How does a protein grip a surface where acidic side chains lie among greasy patches and exposed backbone? Charged and polar groups need partners to replace the water they lose, while nonpolar ones need a close fit. This is the problem that ribonuclease E inhibitor RraB, from the Rhizobium/Agrobacterium group, poses for a nanobody of 112 residues. Every structure and every effect on binding here is a computer prediction, not a measurement.

Target sequence: MDDTFPDDEHGDVLRQMKEQGDDLSAPRDVDFSVVFPDEASAQSFIEIMKTHFDKIRYSKIETLEQPTWDVTATRFMIPSYREITQMEQLLGNAAAEFGGENDGWGCFSVIK

Starting nanobody: EVQLVESGGGLVQAGGSLRLSCVASGIIFGLMYMAWYRQPPGNERDWVATIRYGSTNYADSVKGRFTVSRDNAKNTLYLQMNSLEPEDTATYYCWDNRREIWGQGTLVTVSS

This is the structural model for those sequences.
């Protein structure tokens, strides 16, 4: 097992990327997701966070038991554990003021 | 190049079980929003199940019989289908909601 990554969900994803041949030193668009209970909350969150990201979009998720608004914020960055977790903390702290919460992250692969 | 590839479909008798897999390449499922859909012969594509970071949801017609899960170490989404009925006959697709990517599908036929 490659133990250069912490033994948590974020570390597991990064370890899997490395095992698939991903060049983790290469920057790429990284998507971060935050979910909200209503559209107005999502819009308010976007207004305060839009300068931190290259683009932000949102959509309504109707396949959940209650309507949920998914905000996806994209930043061109190196997907290091430190950078990913710092960004999740930033997004989570801001989202909490509007009743939102983090809903994960992802990106396309960059193979050497 | 991004691909979602479903497998595990086949012919099974009513009351039986199948486990479907969806393997991604070129994209990381990780902590992202994924879903299973199905298209019965001659009908429109119907939502089956959704998994996101920390929650799952199911169409009423499959609740208690189907379980969606994921394995981040294998970049794979699963659908465990139990107590299959002829009405479950369909081509099953996995779907990456945030990047709007469909797989090619796997056929499940449930005979009486």
């Amino acid at each position: 097992m490659d133990d250069t990554f912490p033994d948590d969900e974020h570390g597991d994803v990064l370890r899997q990327m490395k095992e698939q041949g991903d060049d983790l030193s290469a920057p790429r668009d990284v998507d971060f997701s935050v979910v909200f209970p209503d559209e107005a909350s999502a819009q308010s969150f976007i207004e305060i966070m839009k300068t931190h990201f290259d683009k932000i979009r949102y959509s309504k998720i109707e396949t959940l038991e209650q309507p949920t608004w998914d905000v996806t914020a994209t930043r061109f960055m190196i997907p290091s554990y430190r950078e990913i977790t710092q960004m999740e903390q930033l997004l989570g702290n801001a989202a909490a003021e509007f009743g939102g919460e983090n809903d994960g992250w992802g990106c396309f692969s960059v193979i050497k | 190049e991004v691909q979602l590839v479903e497998s595990g479909g086949g012919l099974v008798q009513a009351g039986g079980s199948l486990r479907l897999s969806c393997v991604a390449s070129g994209i990381i499922f990780g902590l992202m929003y994924m879903a299973w859909y199905r298209q019965p012969p001659g009908n429109e594509r119907d939502w089956v199940a959704t998994i996101r970071y920390g929650s799952t949801n199911y169409a009423d017609s499959v609740k208690g019989r189907f379980t969606v899960s994921r394995d981040n170490a294998k970049n794979t989404l699963y659908l465990q289908m139990n107590s299959l009925e002829p009405e479950d006959t369909a081509t099953y697709y996995c779907w990456d909601n945030r990047r709007e990517i469909w797989g090619q599908g796997t056929l499940v036929t449930v005979s009486s």

Numbering runs sequentially along each chain rather than following an antibody scheme. Each trial swaps binder residues in the parent, the best design so far.

## Trial 1: positions 26, 30 and 50

Do isoleucine in place of Gly26, tyrosine in place of Gly30 and arginine in place of Thr50 make a better binder? No, a worse one is predicted. In the parent, Gly26 in CDR1 hydrogen-bonds to the backbone of target Ser109, Gly30 grazes target Val13, and Thr50 in CDR2 hydrogen-bonds to target Thr63. The variant cannot be placed reliably, so contacts offer no explanation.

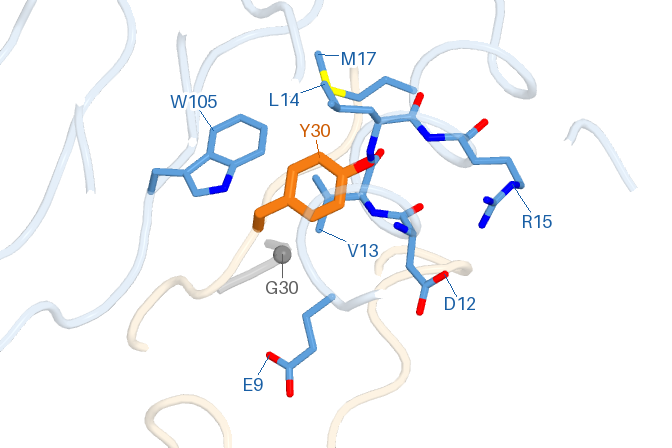
Tyrosine in place of Gly30, overlaid on the parent's pose near target Glu9, Val13 and Trp105, with old side chains gray, new ones orange and target residues blue. The close-ups each come from a single predicted structure, whose polar contacts are dashed; the description keeps to bonds found in a majority of the models.

## Trial 2: position 98

Will the target be held less tightly with tyrosine in place of Arg98? Yes, less tightly, by prediction. This CDR3 arginine forms salt bridges with target Asp70 and Asp103 and a hydrogen bond to Ser33. Tyrosine instead reaches the target's Asp31, Arg57 and Thr72, but a neutral ring probably compensates the acids poorly.

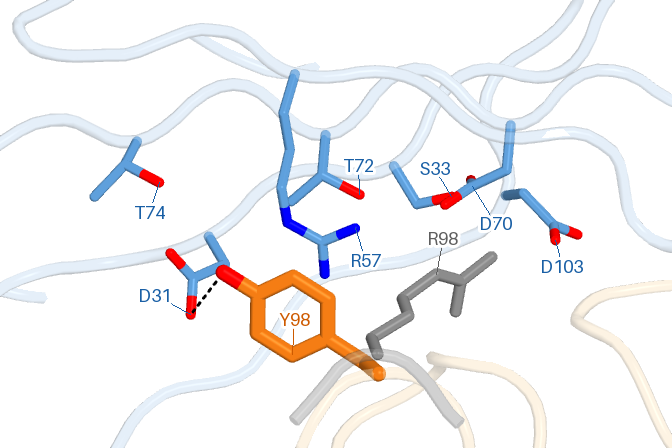
Tyrosine in place of Arg98, with target Asp31, Ser33, Asp70 and Asp103.

## Trial 3: positions 28, 31 and 50

How does binding shift, if at all, with valine in place of Ile28, arginine in place of Leu31 and leucine in place of Thr50? It is predicted to shift downward. In CDR1, the parent's Ile28 rests on target Met17 and its Leu31 on target Glu9. Leucine cannot reproduce Thr50's side-chain hydrogen bond, but without a dependable pose the cause stays open.

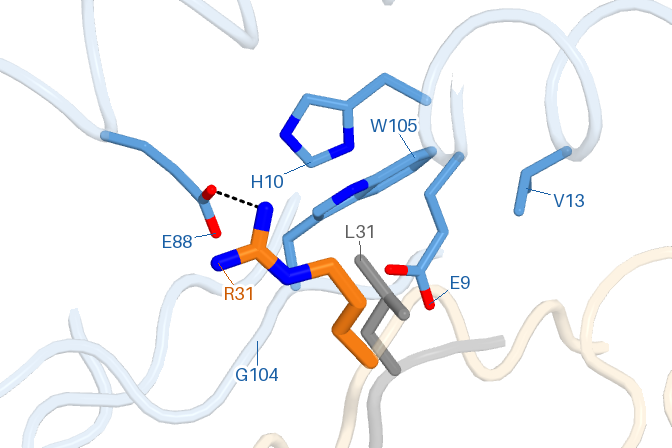
Arginine in place of Leu31, with target Glu9, Gly104 and Trp105.

## Trial 4: positions 28, 30 and 32

Do serine in place of Ile28, arginine in place of Gly30 and lysine in place of Met32 leave affinity intact? No, computed affinity drops. Arg30 gains a salt bridge to target Glu9, but Ser28 loses the backbone bond to target Cys107, and Lys32 abandons target Trp105 and Gly106 for Asp103 and Gly104. The new charge pair apparently cannot offset these disturbances.

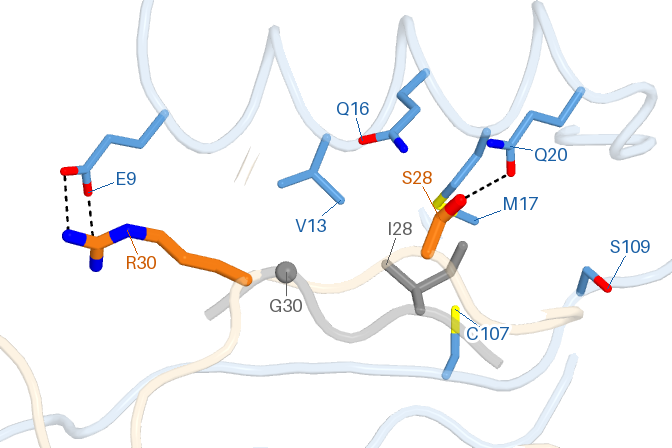
Serine in place of Ile28 and arginine in place of Gly30, with target Glu9, Met17 and Cys107.

## Trial 5: position 30

Would you expect phenylalanine in place of Gly30 to destabilise the complex? No, it is predicted to stabilise it. Where glycine only skims target Val13, the ring lies against the target's Glu9, His10, Val13 and Trp105, and its backbone hydrogen-bonds to that of Trp105. It seems to fill a vacancy between helix and strand. Phe30 is carried forward.

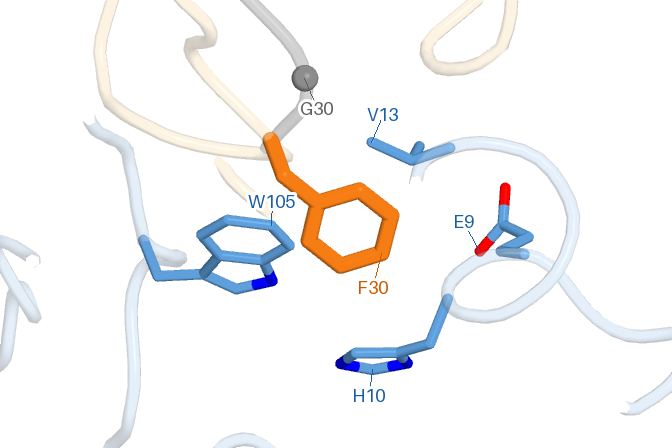
Phenylalanine in place of Gly30, with target Glu9, His10, Val13 and Trp105.

## Trial 6: position 30

Does tryptophan in place of Phe30 improve the binder? No, the prediction is worse. Tryptophan keeps phenylalanine's partners and adds a hydrogen bond to target His10, but binder Arg52 loses a salt bridge to target Glu101. The larger ring may nudge the binder out of its best position.

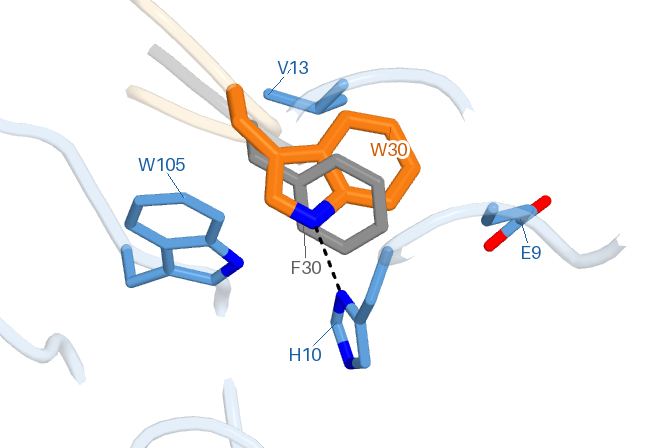
Tryptophan in place of Phe30, with target Glu9, His10, Val13 and Trp105.

## Trial 7: positions 26, 32 and 98

Will the grip loosen with isoleucine in place of Gly26, lysine in place of Met32 and leucine in place of Arg98? Yes, it is predicted to loosen greatly. Ile26 preserves the backbone bond to target Ser109, but Lys32 leaves target Gly104 and Trp105. Leu98 packs widely yet gives up the salt bridge to target Asp70. Covering polar groups without pairing them is plausibly costly, though no single swap can be blamed.

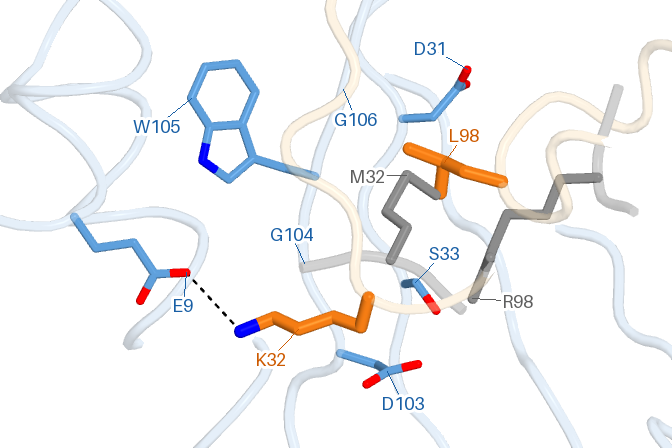
Leucine in place of Arg98 and lysine in place of Met32, with target Asp31, Ser33, Asp103 and Trp105.

## Trial 8: position 53

Which way, if any, does proline in place of Tyr53 move binding? Upward, in the prediction. Tyrosine's backbone hydrogen-bonds to target Asp103, whereas proline, which has no amide hydrogen, simply nestles against it. The contacts hardly explain the gain, but proline may stiffen CDR2 in a useful shape. Pro53 joins the parent.

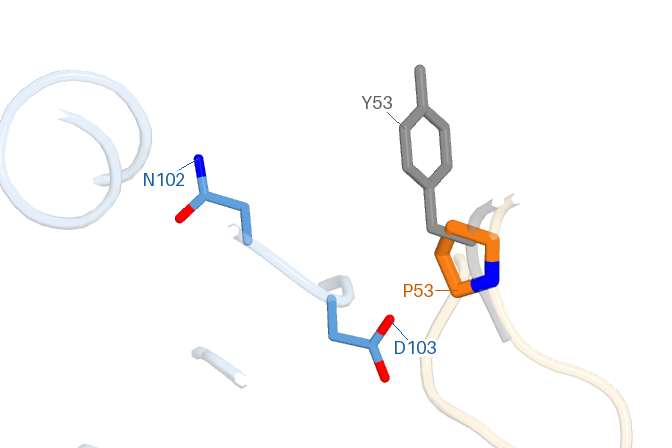
Proline in place of Tyr53, with target Asn102 and Asp103.

## Trial 9: positions 27, 30 and 31

Does affinity survive serine in place of Ile27, tyrosine in place of Phe30 and proline in place of Leu31? No, predicted affinity falls steeply. Ser27 largely loses isoleucine's contact with target Phe108. Tyr30 still touches target Trp105 but loses the helix and the backbone bond, while Pro31, like leucine, makes little contact. Together they appear to unseat CDR1.

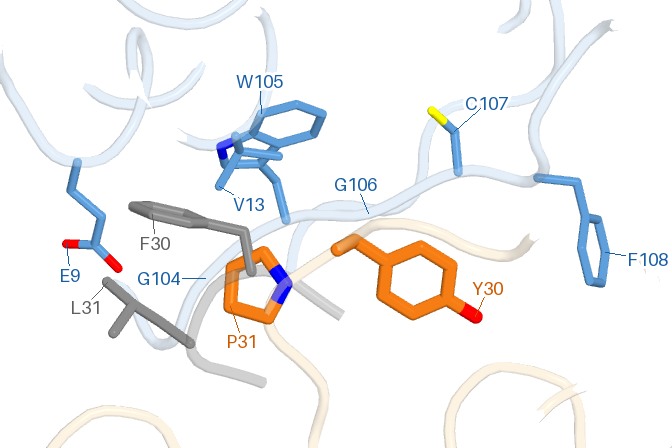
Tyrosine in place of Phe30 and proline in place of Leu31, with target Glu9, Val13 and Trp105.

## Trial 10: position 29

Should glutamate in place of Phe29 destabilise the complex? Yes, it is expected to. Both residues merely brush target Trp105, so direct contacts say little. Phenylalanine may support CDR1 from within, and an added negative charge may suit this acidic target badly.

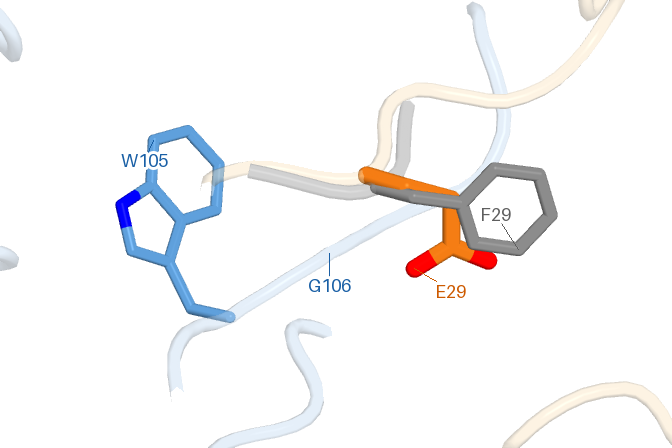
Glutamate in place of Phe29, with target Trp105 and Gly106.

## Trial 11: position 31

Does phenylalanine in place of Leu31 make a better binder? No, a far worse one is predicted. Leucine only grazes target Asp103 and Gly104, while the ring presses on the target's Glu9 and Gly104, and binder Thr50 stops packing against target Thr63. The extra contact may really be crowding.

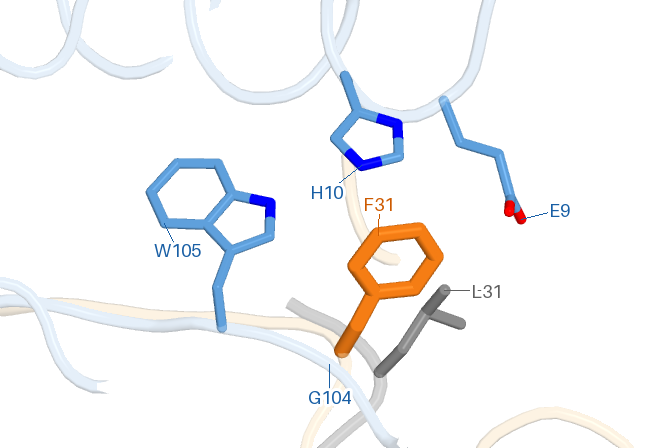
Phenylalanine in place of Leu31, with target Glu9, Gly104 and Trp105.

## Trial 12: position 57

Will aspartate in place of Asn57 weaken the hold on the target? Yes, a weaker hold is predicted. This CDR2 asparagine hydrogen-bonds to the backbone of target Thr63 and lies against Leu64 and Glu65. Aspartate still bonds to Thr63, but brings a negative charge close to Glu65. Repulsion may explain why binder Thr50 also loses touch with this target loop.

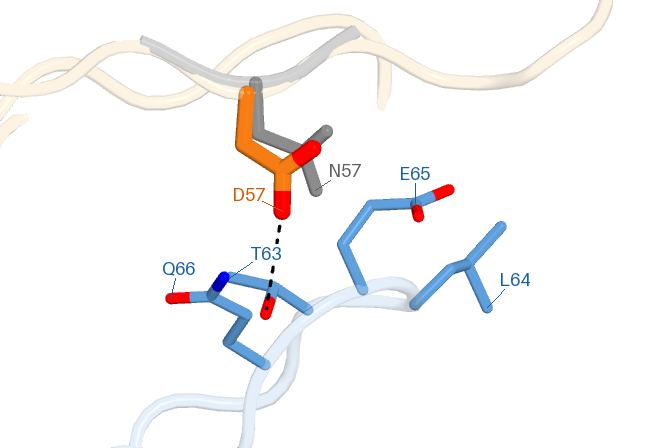
Aspartate in place of Asn57, with target Thr63, Leu64 and Glu65.

## Trial 13: position 31

How does binding respond to glycine in place of Leu31? It is predicted to strengthen. Glycine makes as little contact as leucine, but neighbouring Met32 gains a backbone hydrogen bond to target Asp103, and framework Asn72 reaches target Glu9. Less bulk and more backbone freedom probably let the loop settle closer, which fits the result with phenylalanine. Gly31 is kept.

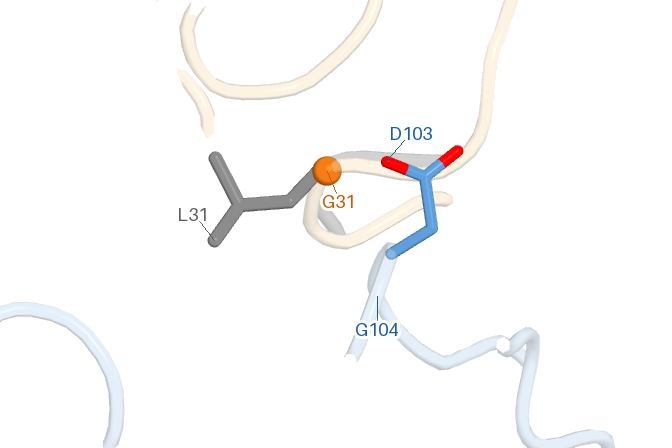
Glycine in place of Leu31, with target Asp103 and Gly104.

## Trial 14: positions 32, 33 and 99

Do glycine in place of Met32, threonine in place of Tyr33 and tyrosine in place of Arg99 leave affinity unchanged? No, computed affinity rises. Gly32 sheds methionine's packing but retains the backbone bond to target Asp103, and Thr33 stays on target Ile61 while releasing Asp70, which binder Asn97 now hydrogen-bonds.

In CDR3, Tyr99 trades the salt bridge with target Asp31 for a hydrogen bond, keeps touching target Phe108, and bonds to the backbone of target Gly106 and Cys107. Smaller CDR1 residues may make room for CDR3, but the credit cannot be divided. All three swaps are carried forward.

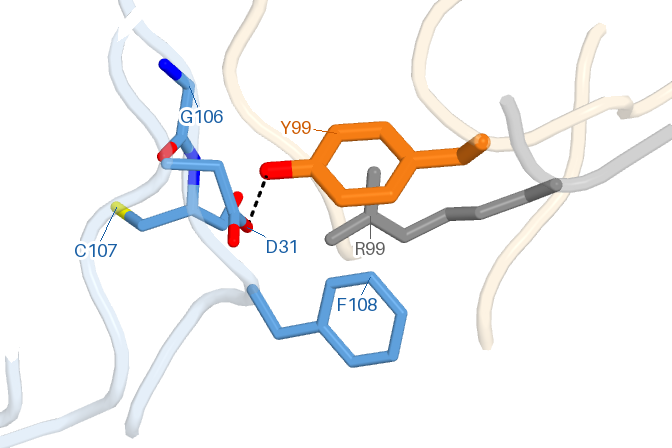
Tyrosine in place of Arg99, with target Asp31, Gly106, Cys107 and Phe108.

## Trial 15: position 30

Would you expect arginine in place of Phe30 to destabilise the complex? Yes, that is the prediction. Arginine retains target His10 and Trp105 but loses Glu9 and Val13, and binder Ile28 slips off target Trp105 and Cys107. Despite the nearby acid, a compact nonpolar ring seems to fit best.

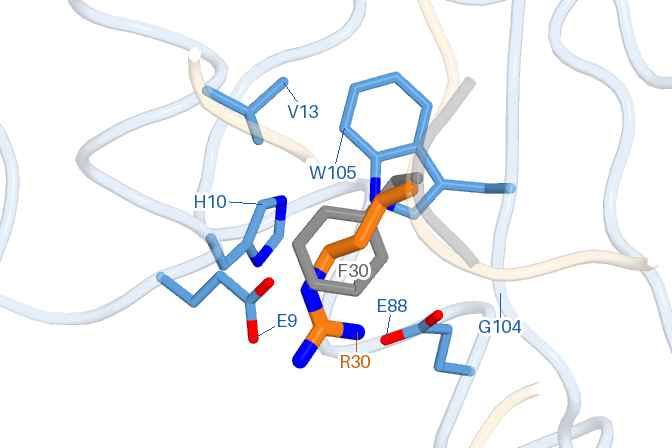
Arginine in place of Phe30, with target Glu9, His10, Val13 and Trp105.

## Trial 16: position 32

Does tyrosine in place of Gly32 improve the binder? No, it is predicted to worsen it. Tyrosine keeps the backbone bond to target Asp103 and adds packing there, but binder Asn97 and Tyr99 lose hydrogen bonds to target Asp70 and Gly106, respectively. The added bulk probably displaces CDR3.

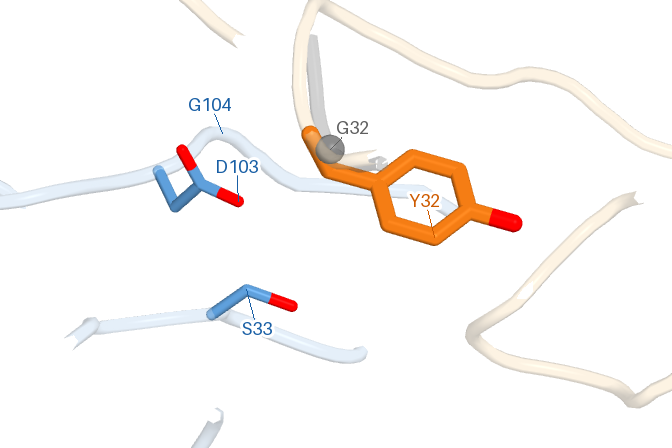
Tyrosine in place of Gly32, with target Ser33, Asp103 and Gly104.

## Trial 17: position 97

Will the target be bound less tightly with arginine in place of Asn97? No, about equally tightly, by prediction. Like asparagine, arginine touches target Ile61. It turns the hydrogen bond with target Asp70 into a salt bridge and bonds to the target's Ser59 and Lys60. Stripping water from a long, charged side chain may cancel those gains. The parent keeps Asn97.

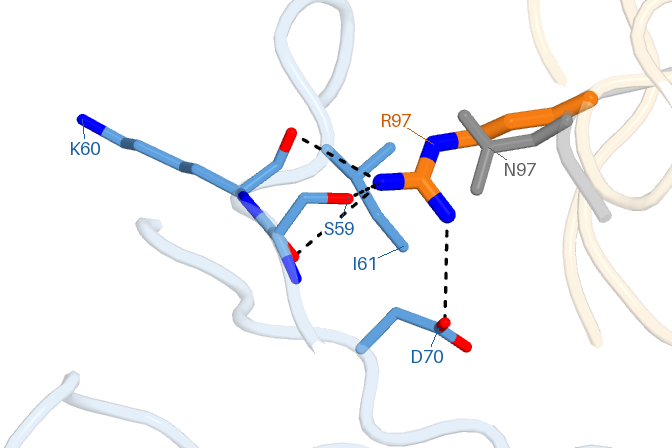
Arginine in place of Asn97, with target Ser59, Lys60, Ile61 and Asp70.

## Trial 18: position 28

Does binding shift with valine in place of Ile28? No appreciable shift is predicted. Valine loses packing against target Cys107 but keeps the backbone bond to it, along with contacts to target Met17 and Trp105. Isoleucine's extra carbon seems dispensable, though the parent retains it.

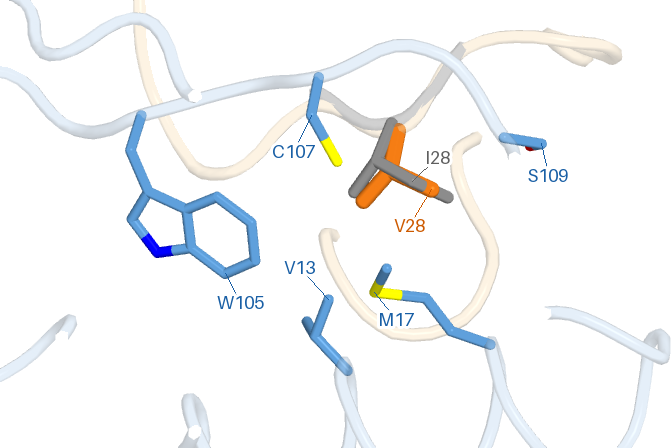
Valine in place of Ile28, with target Met17, Trp105 and Cys107.

## What this target asks of a binder

The best design comes from trial 14 and carries Phe30, Gly31, Gly32, Thr33, Pro53 and Tyr99. It is predicted to bind far better than the starting nanobody, with a confidently modelled interface.

Final sequence: EVQLVESGGGLVQAGGSLRLSCVASGIIFFGGTMAWYRQPPGNERDWVATIRPGSTNYADSVKGRFTVSRDNAKNTLYLQMNSLEPEDTATYYCWDNRYEIWGQGTLVTVSS

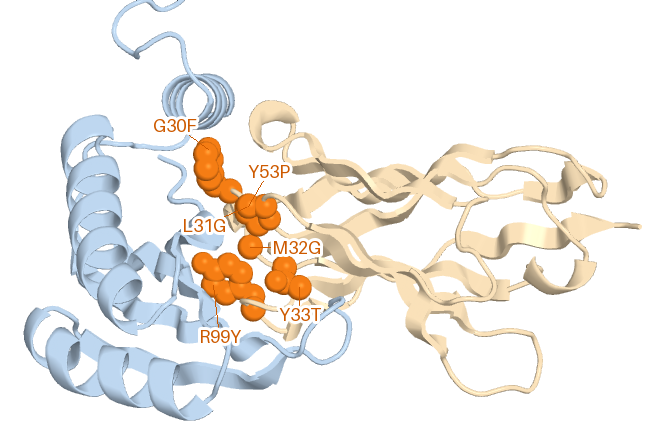
The final complex, with the target pale blue, the binder pale orange and side chains that differ from the start shown as orange spheres.

The predictions favor a CDR1 that runs along the target from Asp103 to Ser109, making backbone hydrogen bonds through binder positions 26, 28, 30 and 32. Phenylalanine at 30 fills the space between target helix and strand, isoleucine or valine at 28 covers target Met17, and Ile27 meets target Phe108. Glycine is favored at 31 and 32, and proline at 53.

Around this core, the models pair binder Arg52 with target Glu101 and Asp103, and neutral, polar Thr50 and Asn57 with the loop at target Thr63. Arginine is preferred at binder position 98, asparagine or arginine serves at 97, and Tyr99 works in company with Gly32 and Thr33.

The predictions disfavor aromatic bulk at binder positions 31 and 32, tryptophan or arginine at 30, and acids at 29 or 57. An added contact appears to pay only when the rest of the interface stays seated.